The target is a TIGR03792 family protein from Cyanobacteriota.

Target sequence: MVIEWLTFEMAPEHRERFIQADTEIWTAALSQYSGFVSKEIWIDPARENQVTAVIRWSTREAWKSIPGDALEPVAQRFNQALEFDYEMVESREFQVRRFPTTT

Starting nanobody, numbered sequentially along the chain: AVQLQASGGGFVQPGGSLRLSCAASGFINDIVIMGWFRQAPGKEREFVSAINFRAFKTYYADSVKGRFTISRDNSKNTVYLQMNSLRAEDTATYYCAAKDQGDLRYFIDMDYWGQGTQVTVSS

Co-folded model of the target and the binder:
């Protein structure tokens, strides 16, 4: 399992609209791929201008096999749906080394 | 090994056009940012343009906005810089650079650098 970690910045008044558009456009599009496991949106209460997306992919291969040509129209639709600027300020990739123990 | 291969430089008259290309190979992680920087003799290296492959967003220095266009080949780790309406002050060595993760602010800490290609604009 691989974690995609993305942090975005925007004006604080736009944060809820950013999250809504991300769910309707990006999450909806990515959830159609068999490698998609889950997506969470995290906020830091002390940083009103930030949103962190945490995406879980079953394998790196399944994630990286998605063509850029398939993703670019989704990004264009997302960016056009927003009437404000945002910036991706951090991108990280993690491999899950140990999973939580379930009871 | 990681390699960035820049090409397309040359001599051109003021008002002319050139197209630079940069191909990346040998990366283990995906590239998130690819971009162009330039350095004239006796000057500091400056940012020209970049593209974020993850967000599909483009960025330009104020001095080149409206004249330069960055684009990518979605099937490869290749970026292009179309340079129109070239001026004498655009004369520099142009460097391709890339970043594969981490802090993406301001394009200051690029991780990988190509050898550069010379652009000379003179009458």
């Amino acid at each position: 399992m691989v974690i995609e970690w993305l942090t975005f910045e925007m004006a604080p008044e736009h944060r809820e609209r950013f999250i809504q558009a991300d769910t309707e456009i990006w999450t909806a599009a990515l959830s159609q791929y068999s490698g998609f496991v889950s997506k969470e949106i995290w906020i830091d209460p002390a940083r009103e201008n930030q949103v962190t997306a945490v995406i879980r992919w079953s394998t790196r291969e399944a994630w990286k096999s998605i063509p850029g040509d398939a993703l670019e129209p989704v990004a264009q639709r997302f960016n056009q749906a927003l009437e404000f600027d945002y910036e991706m300020v951090e991108s990280r990739e993690f491999q899950v080394r140990r999973f939580p123990t379930t009871t | 090994a990681v390699q960035l291969q820049a090409s397309g430089g040359g001599f051109v008259q003021p008002g002319g056009s050139l197209r630079l290309s940069c191909a990346a190979s040998g990366f283990i992680n995906d590239i998130v940012i690819m971009g162009w920087f330039r350095q004239a003799p006796g000057k500091e290296r400056e940012f020209v343009s970049a593209i974020n492959f993850r967000a599909f967003k483009t960025y330009y220095a104020d001095s080149v906005k409206g004249r330069f266009t960055i684009s990518r080949d979605n099937s490869k780790n290749t970026v292009y810089l179309q340079m129109n309406s070239l001026r004498a002050e655009d004369t520099a060595t142009y460097y391709c650079a890339a970043k594969d993760q981490g802090d993406l602010r301001y394009f200051i800490d690029m991780d990988y650098w190509g050898q550069g290609t010379q652009v000379t604009v003179s009458s």

Nothing was measured in the lab: all structures and outcomes here were computed predictions.

## Mutant 1: position 101

Swapping binder Gln101 to Gly, in CDR3, was expected to improve binding. The glutamine had hydrogen-bonded to target Arg92 and the Glu93 backbone, whereas glycine only grazed target Ser91. The contacts did not explain the gain. Gly101 was carried forward.

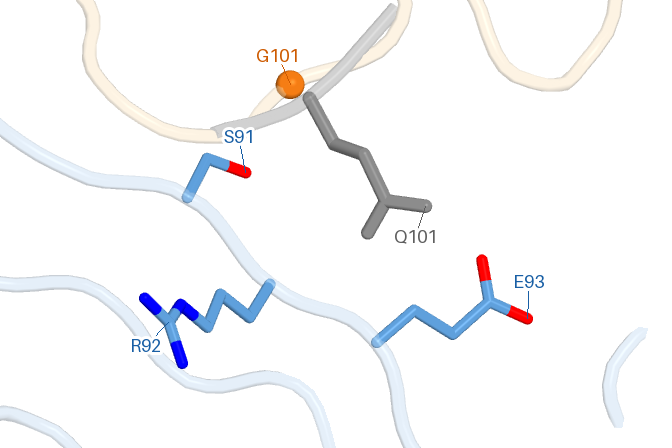
Gln101 to Gly near target Ser91, Arg92 and Glu93, with the old side chain gray, the new orange and the target residues blue. Here and below, any dashes link polar atoms that lie close in one sampled model; the description keeps to bonds found in a majority of the models.

## Mutant 2: positions 55, 56, 57 and 104

Ala55 to Trp, Phe56 to Met and Lys57 to Asn in CDR2, with Leu104 to Trp in CDR3, greatly impaired predicted binding. Trp55 reached target Leu6, Phe8 and Trp26, but Met56 lost target Leu71, and Asn57 lacked lysine's hydrogen bond to the target Tyr86 backbone. Trp104 paired with the backbone of target Ser91 instead of Val89. The binder shifted, perhaps to accommodate two bulky rings.

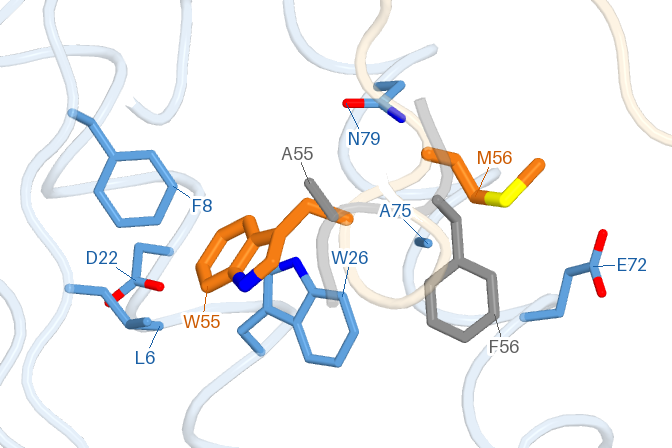
Ala55 to Trp and Phe56 to Met near target Leu6, Phe8, Trp26 and Glu72.

## Mutant 3: positions 52, 54, 56 and 101

Against the best design so far, the mutant with Asn52 to Met, Arg54 to Phe, Phe56 to Arg and Gly101 to Ser ranked far lower for predicted binding. It could not be placed reliably on the target. Plausible costs were losing Arg54's salt bridge to target Glu4 and putting a charge where Phe56 had met target Leu71 and Ala75.

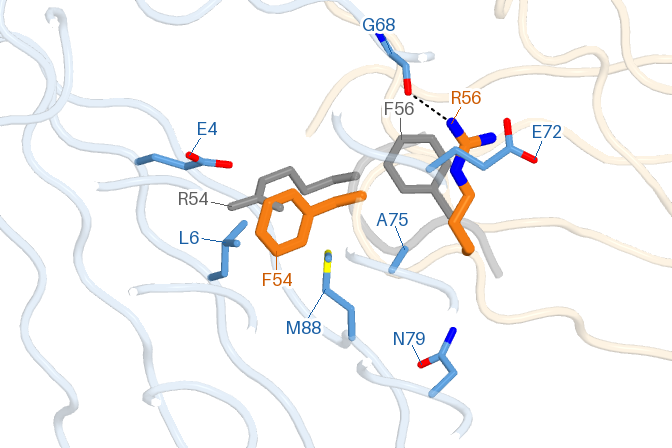
Arg54 to Phe and Phe56 to Arg near target Glu4, Leu6, Glu72 and Ala75.

## Mutant 4: positions 56, 102, 104 and 105

Following Phe56 to Arg, Gly102 to Leu, Leu104 to Arg and Arg105 to Asn, the complex showed severely impaired predicted binding, with no dependable arrangement. Binder Gly102 and Leu104 had made backbone hydrogen bonds to the target strand at Ser91 and Val89, and Arg105 a salt bridge to target Glu9. The swaps may have disrupted this pairing.

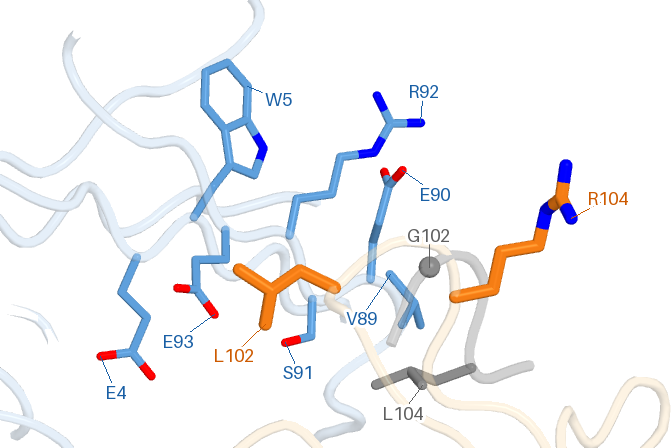
Leu104 to Arg and Gly102 to Leu, overlaid on the earlier pose, near target Val89, Glu90 and Ser91.

## Mutant 5: position 104

With Leu104 to Tyr present, the binder's hold was predicted to loosen sharply. Tyrosine kept leucine's contacts with target Met88, Val89 and Glu90 and added a hydrogen bond to Ser91, while binder Asn29 lost target Lys64. The local contacts did not explain so large a drop, though the site may suit a smaller aliphatic side chain.

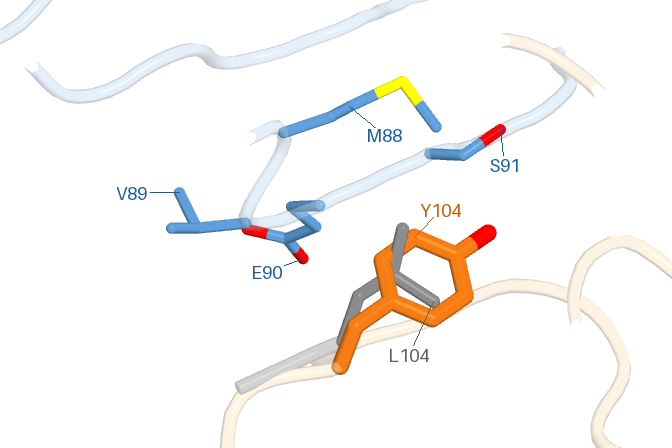
Leu104 to Tyr beside target Met88, Val89, Glu90 and Ser91.

## Mutant 6: positions 55 and 56

With Ala55 to Leu and Phe56 to Met, the modelled grip was looser than before. Leu55 rested against target Tyr86 and Met88, which alanine had only brushed, but Met56 kept just Glu72 of the target helix, losing Leu71 and Ala75. That loss may have outweighed the new packing.

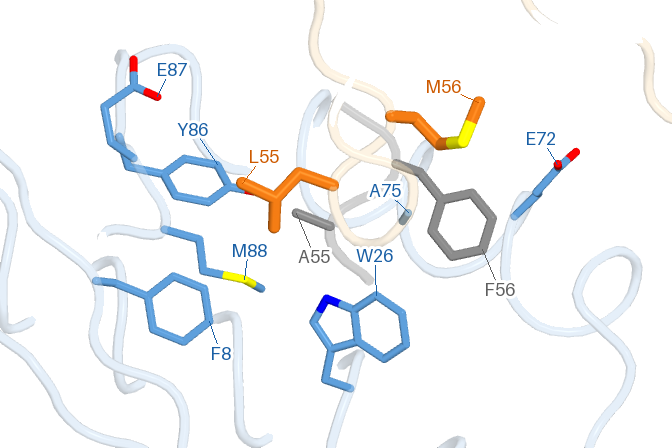
Ala55 to Leu and Phe56 to Met near target Glu72, Ala75, Tyr86 and Met88.

## Mutant 7: positions 55 and 101

Ala55 to Leu with Gly101 to Arg was expected to weaken binding. Leu55 nestled against target Phe8, Tyr86 and Met88. Arg101 gained a salt bridge to target Glu93 but approached target Arg60. Either charge repulsion or a poor leucine fit could have been responsible.

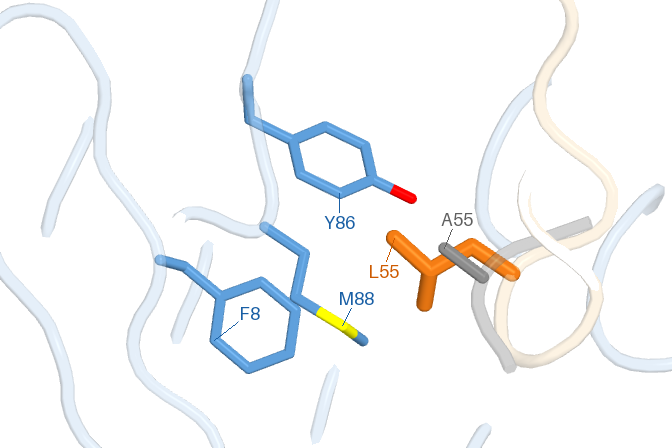
Ala55 to Leu among target Phe8, Tyr86 and Met88.

## Mutant 8: positions 30, 56, 103 and 105

Together, Asp30 to Trp, Phe56 to Lys, Asp103 to Asn and Arg105 to Tyr greatly impaired predicted binding, and no trustworthy complex emerged. The swaps removed the salt-bridge partners of target Arg60 and Glu9, namely Asp30 in CDR1 and Arg105, and again put a charge at binder position 56. Their separate costs were unknown.

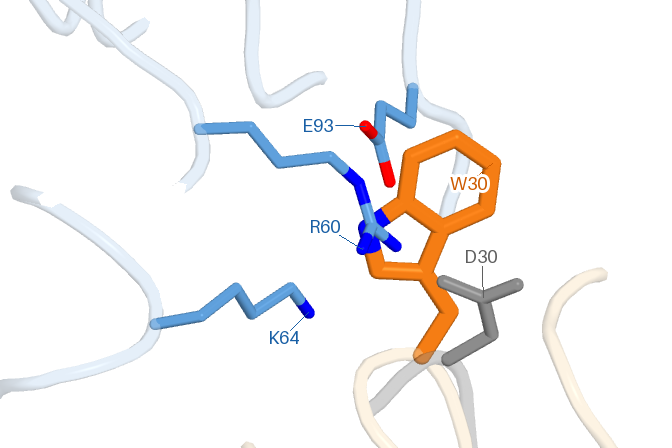
Asp30 to Trp, overlaid on the earlier pose, near target Arg60, Lys64 and Glu93.

## Mutant 9: positions 52 and 56

Compared with the best design so far, the Asn52 to Ala and Phe56 to Lys mutant ranked far lower for predicted binding, and its placement was uncertain. Asn52 had only skimmed target Met88, so replacing the ring against the target helix with a charge seemed the likelier cause, although Asn52 might have supported the loop.

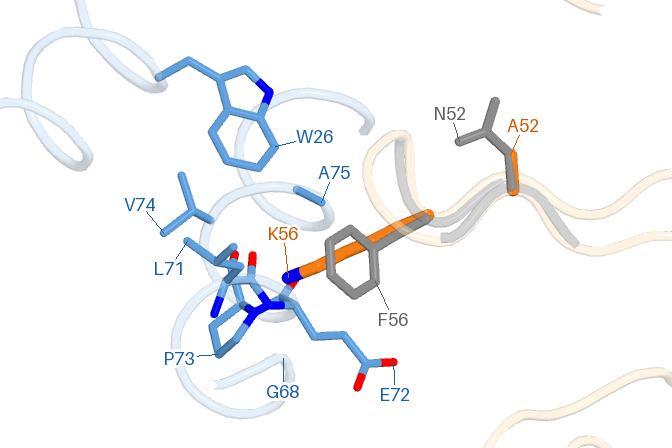
Phe56 to Lys and Asn52 to Ala, overlaid on the earlier pose, with target Leu71, Glu72 and Ala75.

## Mutant 10: position 54

Following Arg54 to Trp, the complex showed impaired predicted binding. Tryptophan kept target Leu6 and Met88 and reached Phe8 and Trp26, but gave up the salt bridge to target Glu4. This single swap suggested that the charge pair was worth more than extra hydrophobic contact.

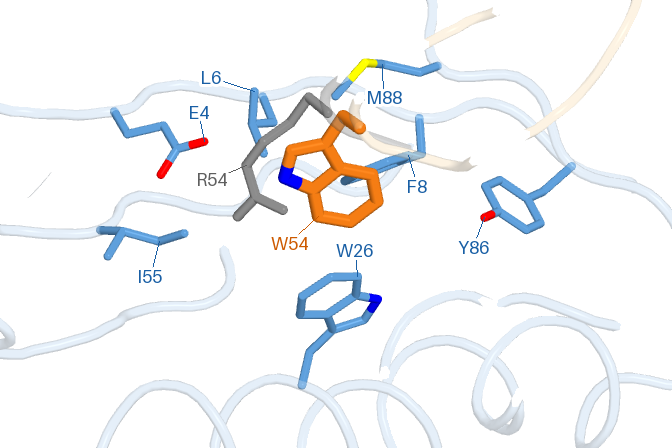
Arg54 to Trp among target Glu4, Leu6, Phe8, Trp26 and Met88.

## Mutant 11: positions 57 and 101

With Lys57 to Leu and Gly101 to Gln in place, the binder's hold was predicted to stay about the same. Leu57 still lay against target Tyr86 but lost the hydrogen bond to its backbone, while Gln101 regained target Arg92 and Glu93. Since glutamine had been less favorable earlier, the swaps may have offset each other. Neither was kept.

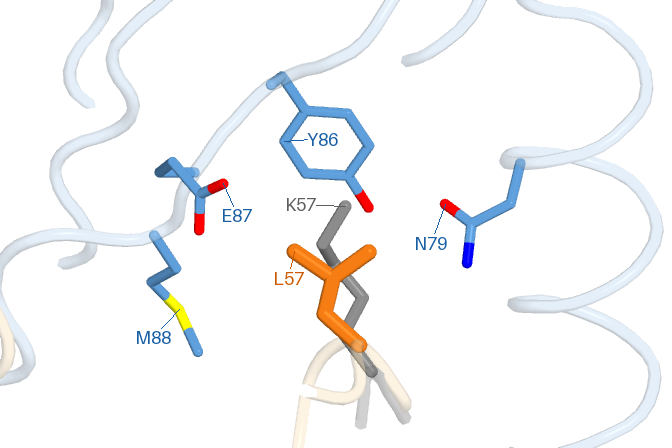
Lys57 to Leu near target Tyr86 and Glu87.

## Mutant 12: positions 30 and 105

The Asp30 to Glu and Arg105 to Gln mutant had a looser computed grip. Glu30 kept its charge yet scarcely reached target Arg60, and neutral Gln105 let go of target Glu9 and Val89. Losing both salt bridges probably contributed, and length seemed to matter alongside charge at binder position 30.

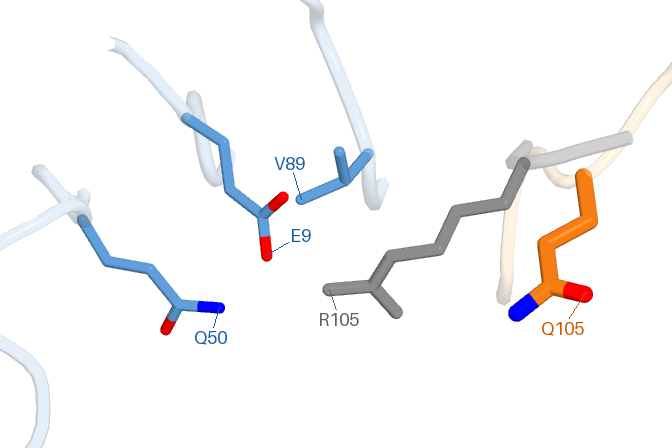
Arg105 to Gln near target Glu9, Gln50 and Val89.

## Mutant 13: positions 59 and 104

Tyr59 to Ser with Leu104 to Arg was expected to weaken binding greatly. The short Ser59 in CDR2 lost tyrosine's hydrogen bond to target Glu87. Arg104 abandoned leucine's packing and backbone pairing at target Val89 and sat near target Arg92, a potentially repulsive neighbor. The binder also moved on the target.

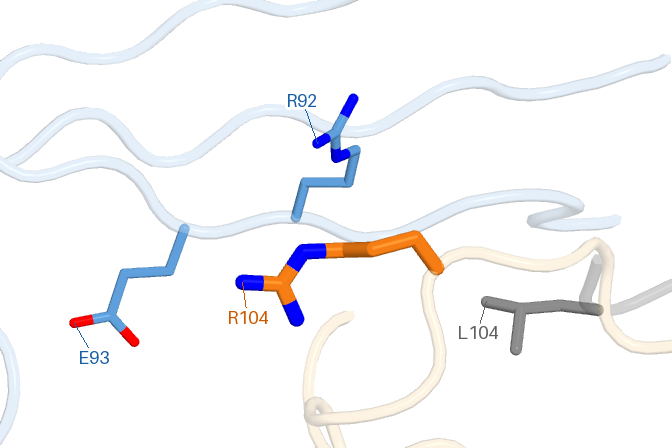
Leu104 to Arg near target Arg92 and Glu93, with the old binder overlaid on the new pose.

## Mutant 14: positions 54, 56, 57 and 105

Combining Arg54 to Lys, Phe56 to Met, Lys57 to Phe and Arg105 to Tyr severely impaired predicted binding, leaving no reliable structure to inspect. Lys54 preserved a positive charge, but the aromatic replacements could not reproduce Lys57's side-chain hydrogen bonding or Arg105's salt bridge to target Glu9. No single swap could be blamed.

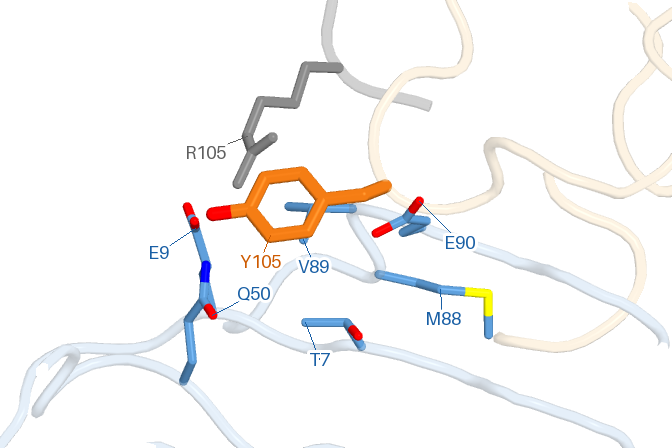
Arg105 to Tyr, overlaid on the earlier pose, near target Glu9 and Val89.

## Mutant 15: positions 29, 33, 103 and 107

Benchmarked against the best design so far, the mutant with Asn29 to Ser, Ile33 to Ala, Asp103 to Lys and Phe107 to Leu ranked lower for predicted binding. Ser29 lost asparagine's contact with target Lys64, while Lys103 gained packing against target Glu90. Binder positions 33 and 107 made no lasting target contact, so any effect there was probably indirect.

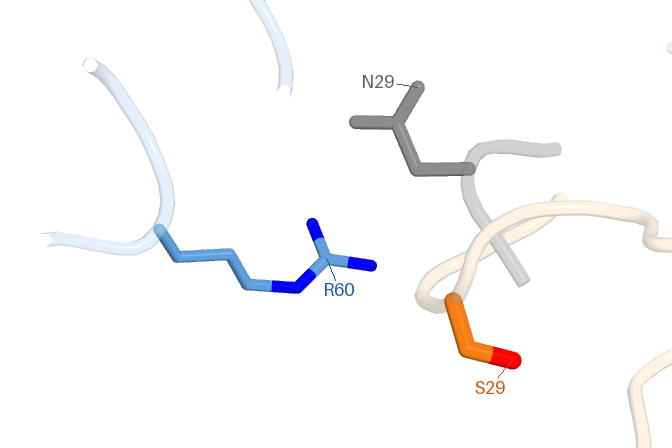
Asn29 to Ser near target Arg60, with the old binder overlaid on the new pose.

## Mutant 16: positions 55 and 56

Following Ala55 to Ile and Phe56 to Leu, the complex showed improved predicted binding. Unlike alanine, Ile55 packed along target Tyr86, Glu87 and Met88, and its backbone hydrogen-bonded to target Asn79. Leu56 kept target Glu72 and Ala75 and traded Leu71 for Gln76. Binder Asp30 gained a salt bridge to target Lys64 as binder Asn29 released that residue.

The branched pair may have fitted between strand and helix better than leucine and methionine had, though neither swap was tested alone. Both were carried forward with Gly101.

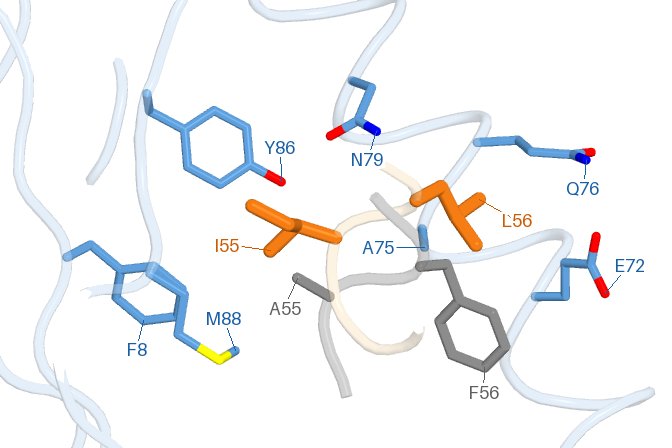
Phe56 to Leu and Ala55 to Ile near target Glu72, Ala75, Gln76, Tyr86 and Met88.

## Mutant 17: positions 28, 53, 106 and 108

With Ile28 to Val, Phe53 to Val, Tyr106 to Asn and Ile108 to Asn present, the binder's hold was predicted to tighten. None of these positions touched the target steadily, before or after. Binder Asn29 and Lys57, however, regained hydrogen bonds to target Lys64 and Tyr86, perhaps because the loops settled differently. All four swaps were kept.

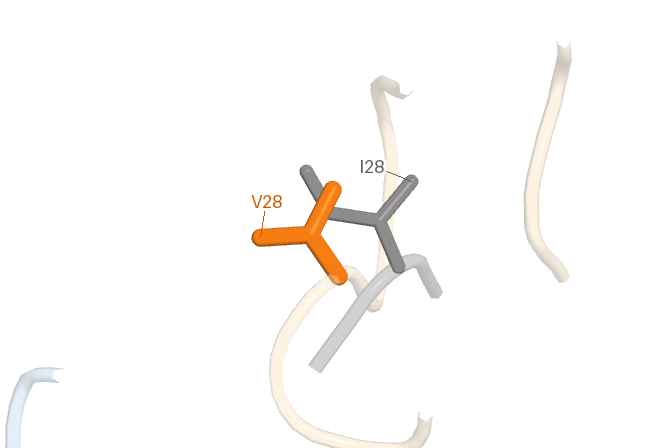
Ile28 to Val, with no target residue close enough to draw.

## What the target wanted

The best design overall combined mutants 1, 16 and 17. It ranked far above the start for predicted binding, with a confidently modelled interface.

Final sequence: AVQLQASGGGFVQPGGSLRLSCAASGFVNDIVIMGWFRQAPGKEREFVSAINVRILKTYYADSVKGRFTISRDNSKNTVYLQMNSLRAEDTATYYCAAKDGGDLRNFNDMDYWGQGTQVTVSS

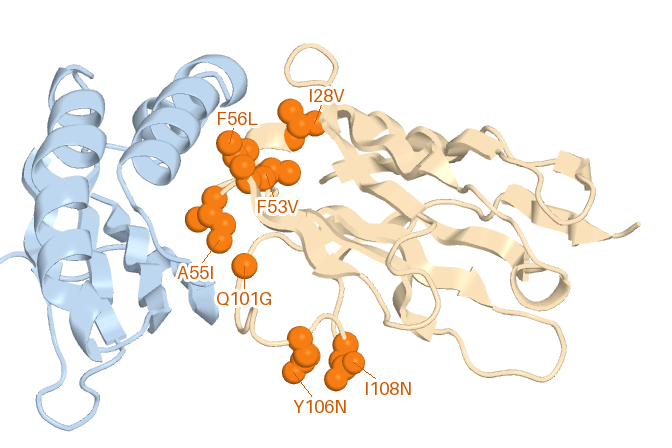
The final complex, with the target pale blue, the binder pale orange and side chains that differ from the start as orange spheres.

The predictions favored a CDR3 paired backbone to backbone with target Ser91 and Val89 through Gly102 and Leu104, with glycine at binder position 101. In CDR2 they favored branched hydrophobic side chains, Ile55 against target Tyr86 to Met88 and Leu56 against the helix around target Ala75.

Around this packing they favored complementary charges: binder Asp30 with target Arg60 and Lys64, binder Arg54 with target Glu4, and binder Arg105 with target Glu9. In the final model, binder Lys57 and Tyr59 also engaged target Glu87, and the nanobody's framework Arg72 and Asn74 engaged target Glu72.

The clearest things to avoid in the binder were tyrosine at 104 and tryptophan at 54, each tested alone. Combined swaps also argued against a positive charge at 56 or 104 and against replacing Arg105. Extra contacts from a larger side chain did not by themselves mean better predicted binding.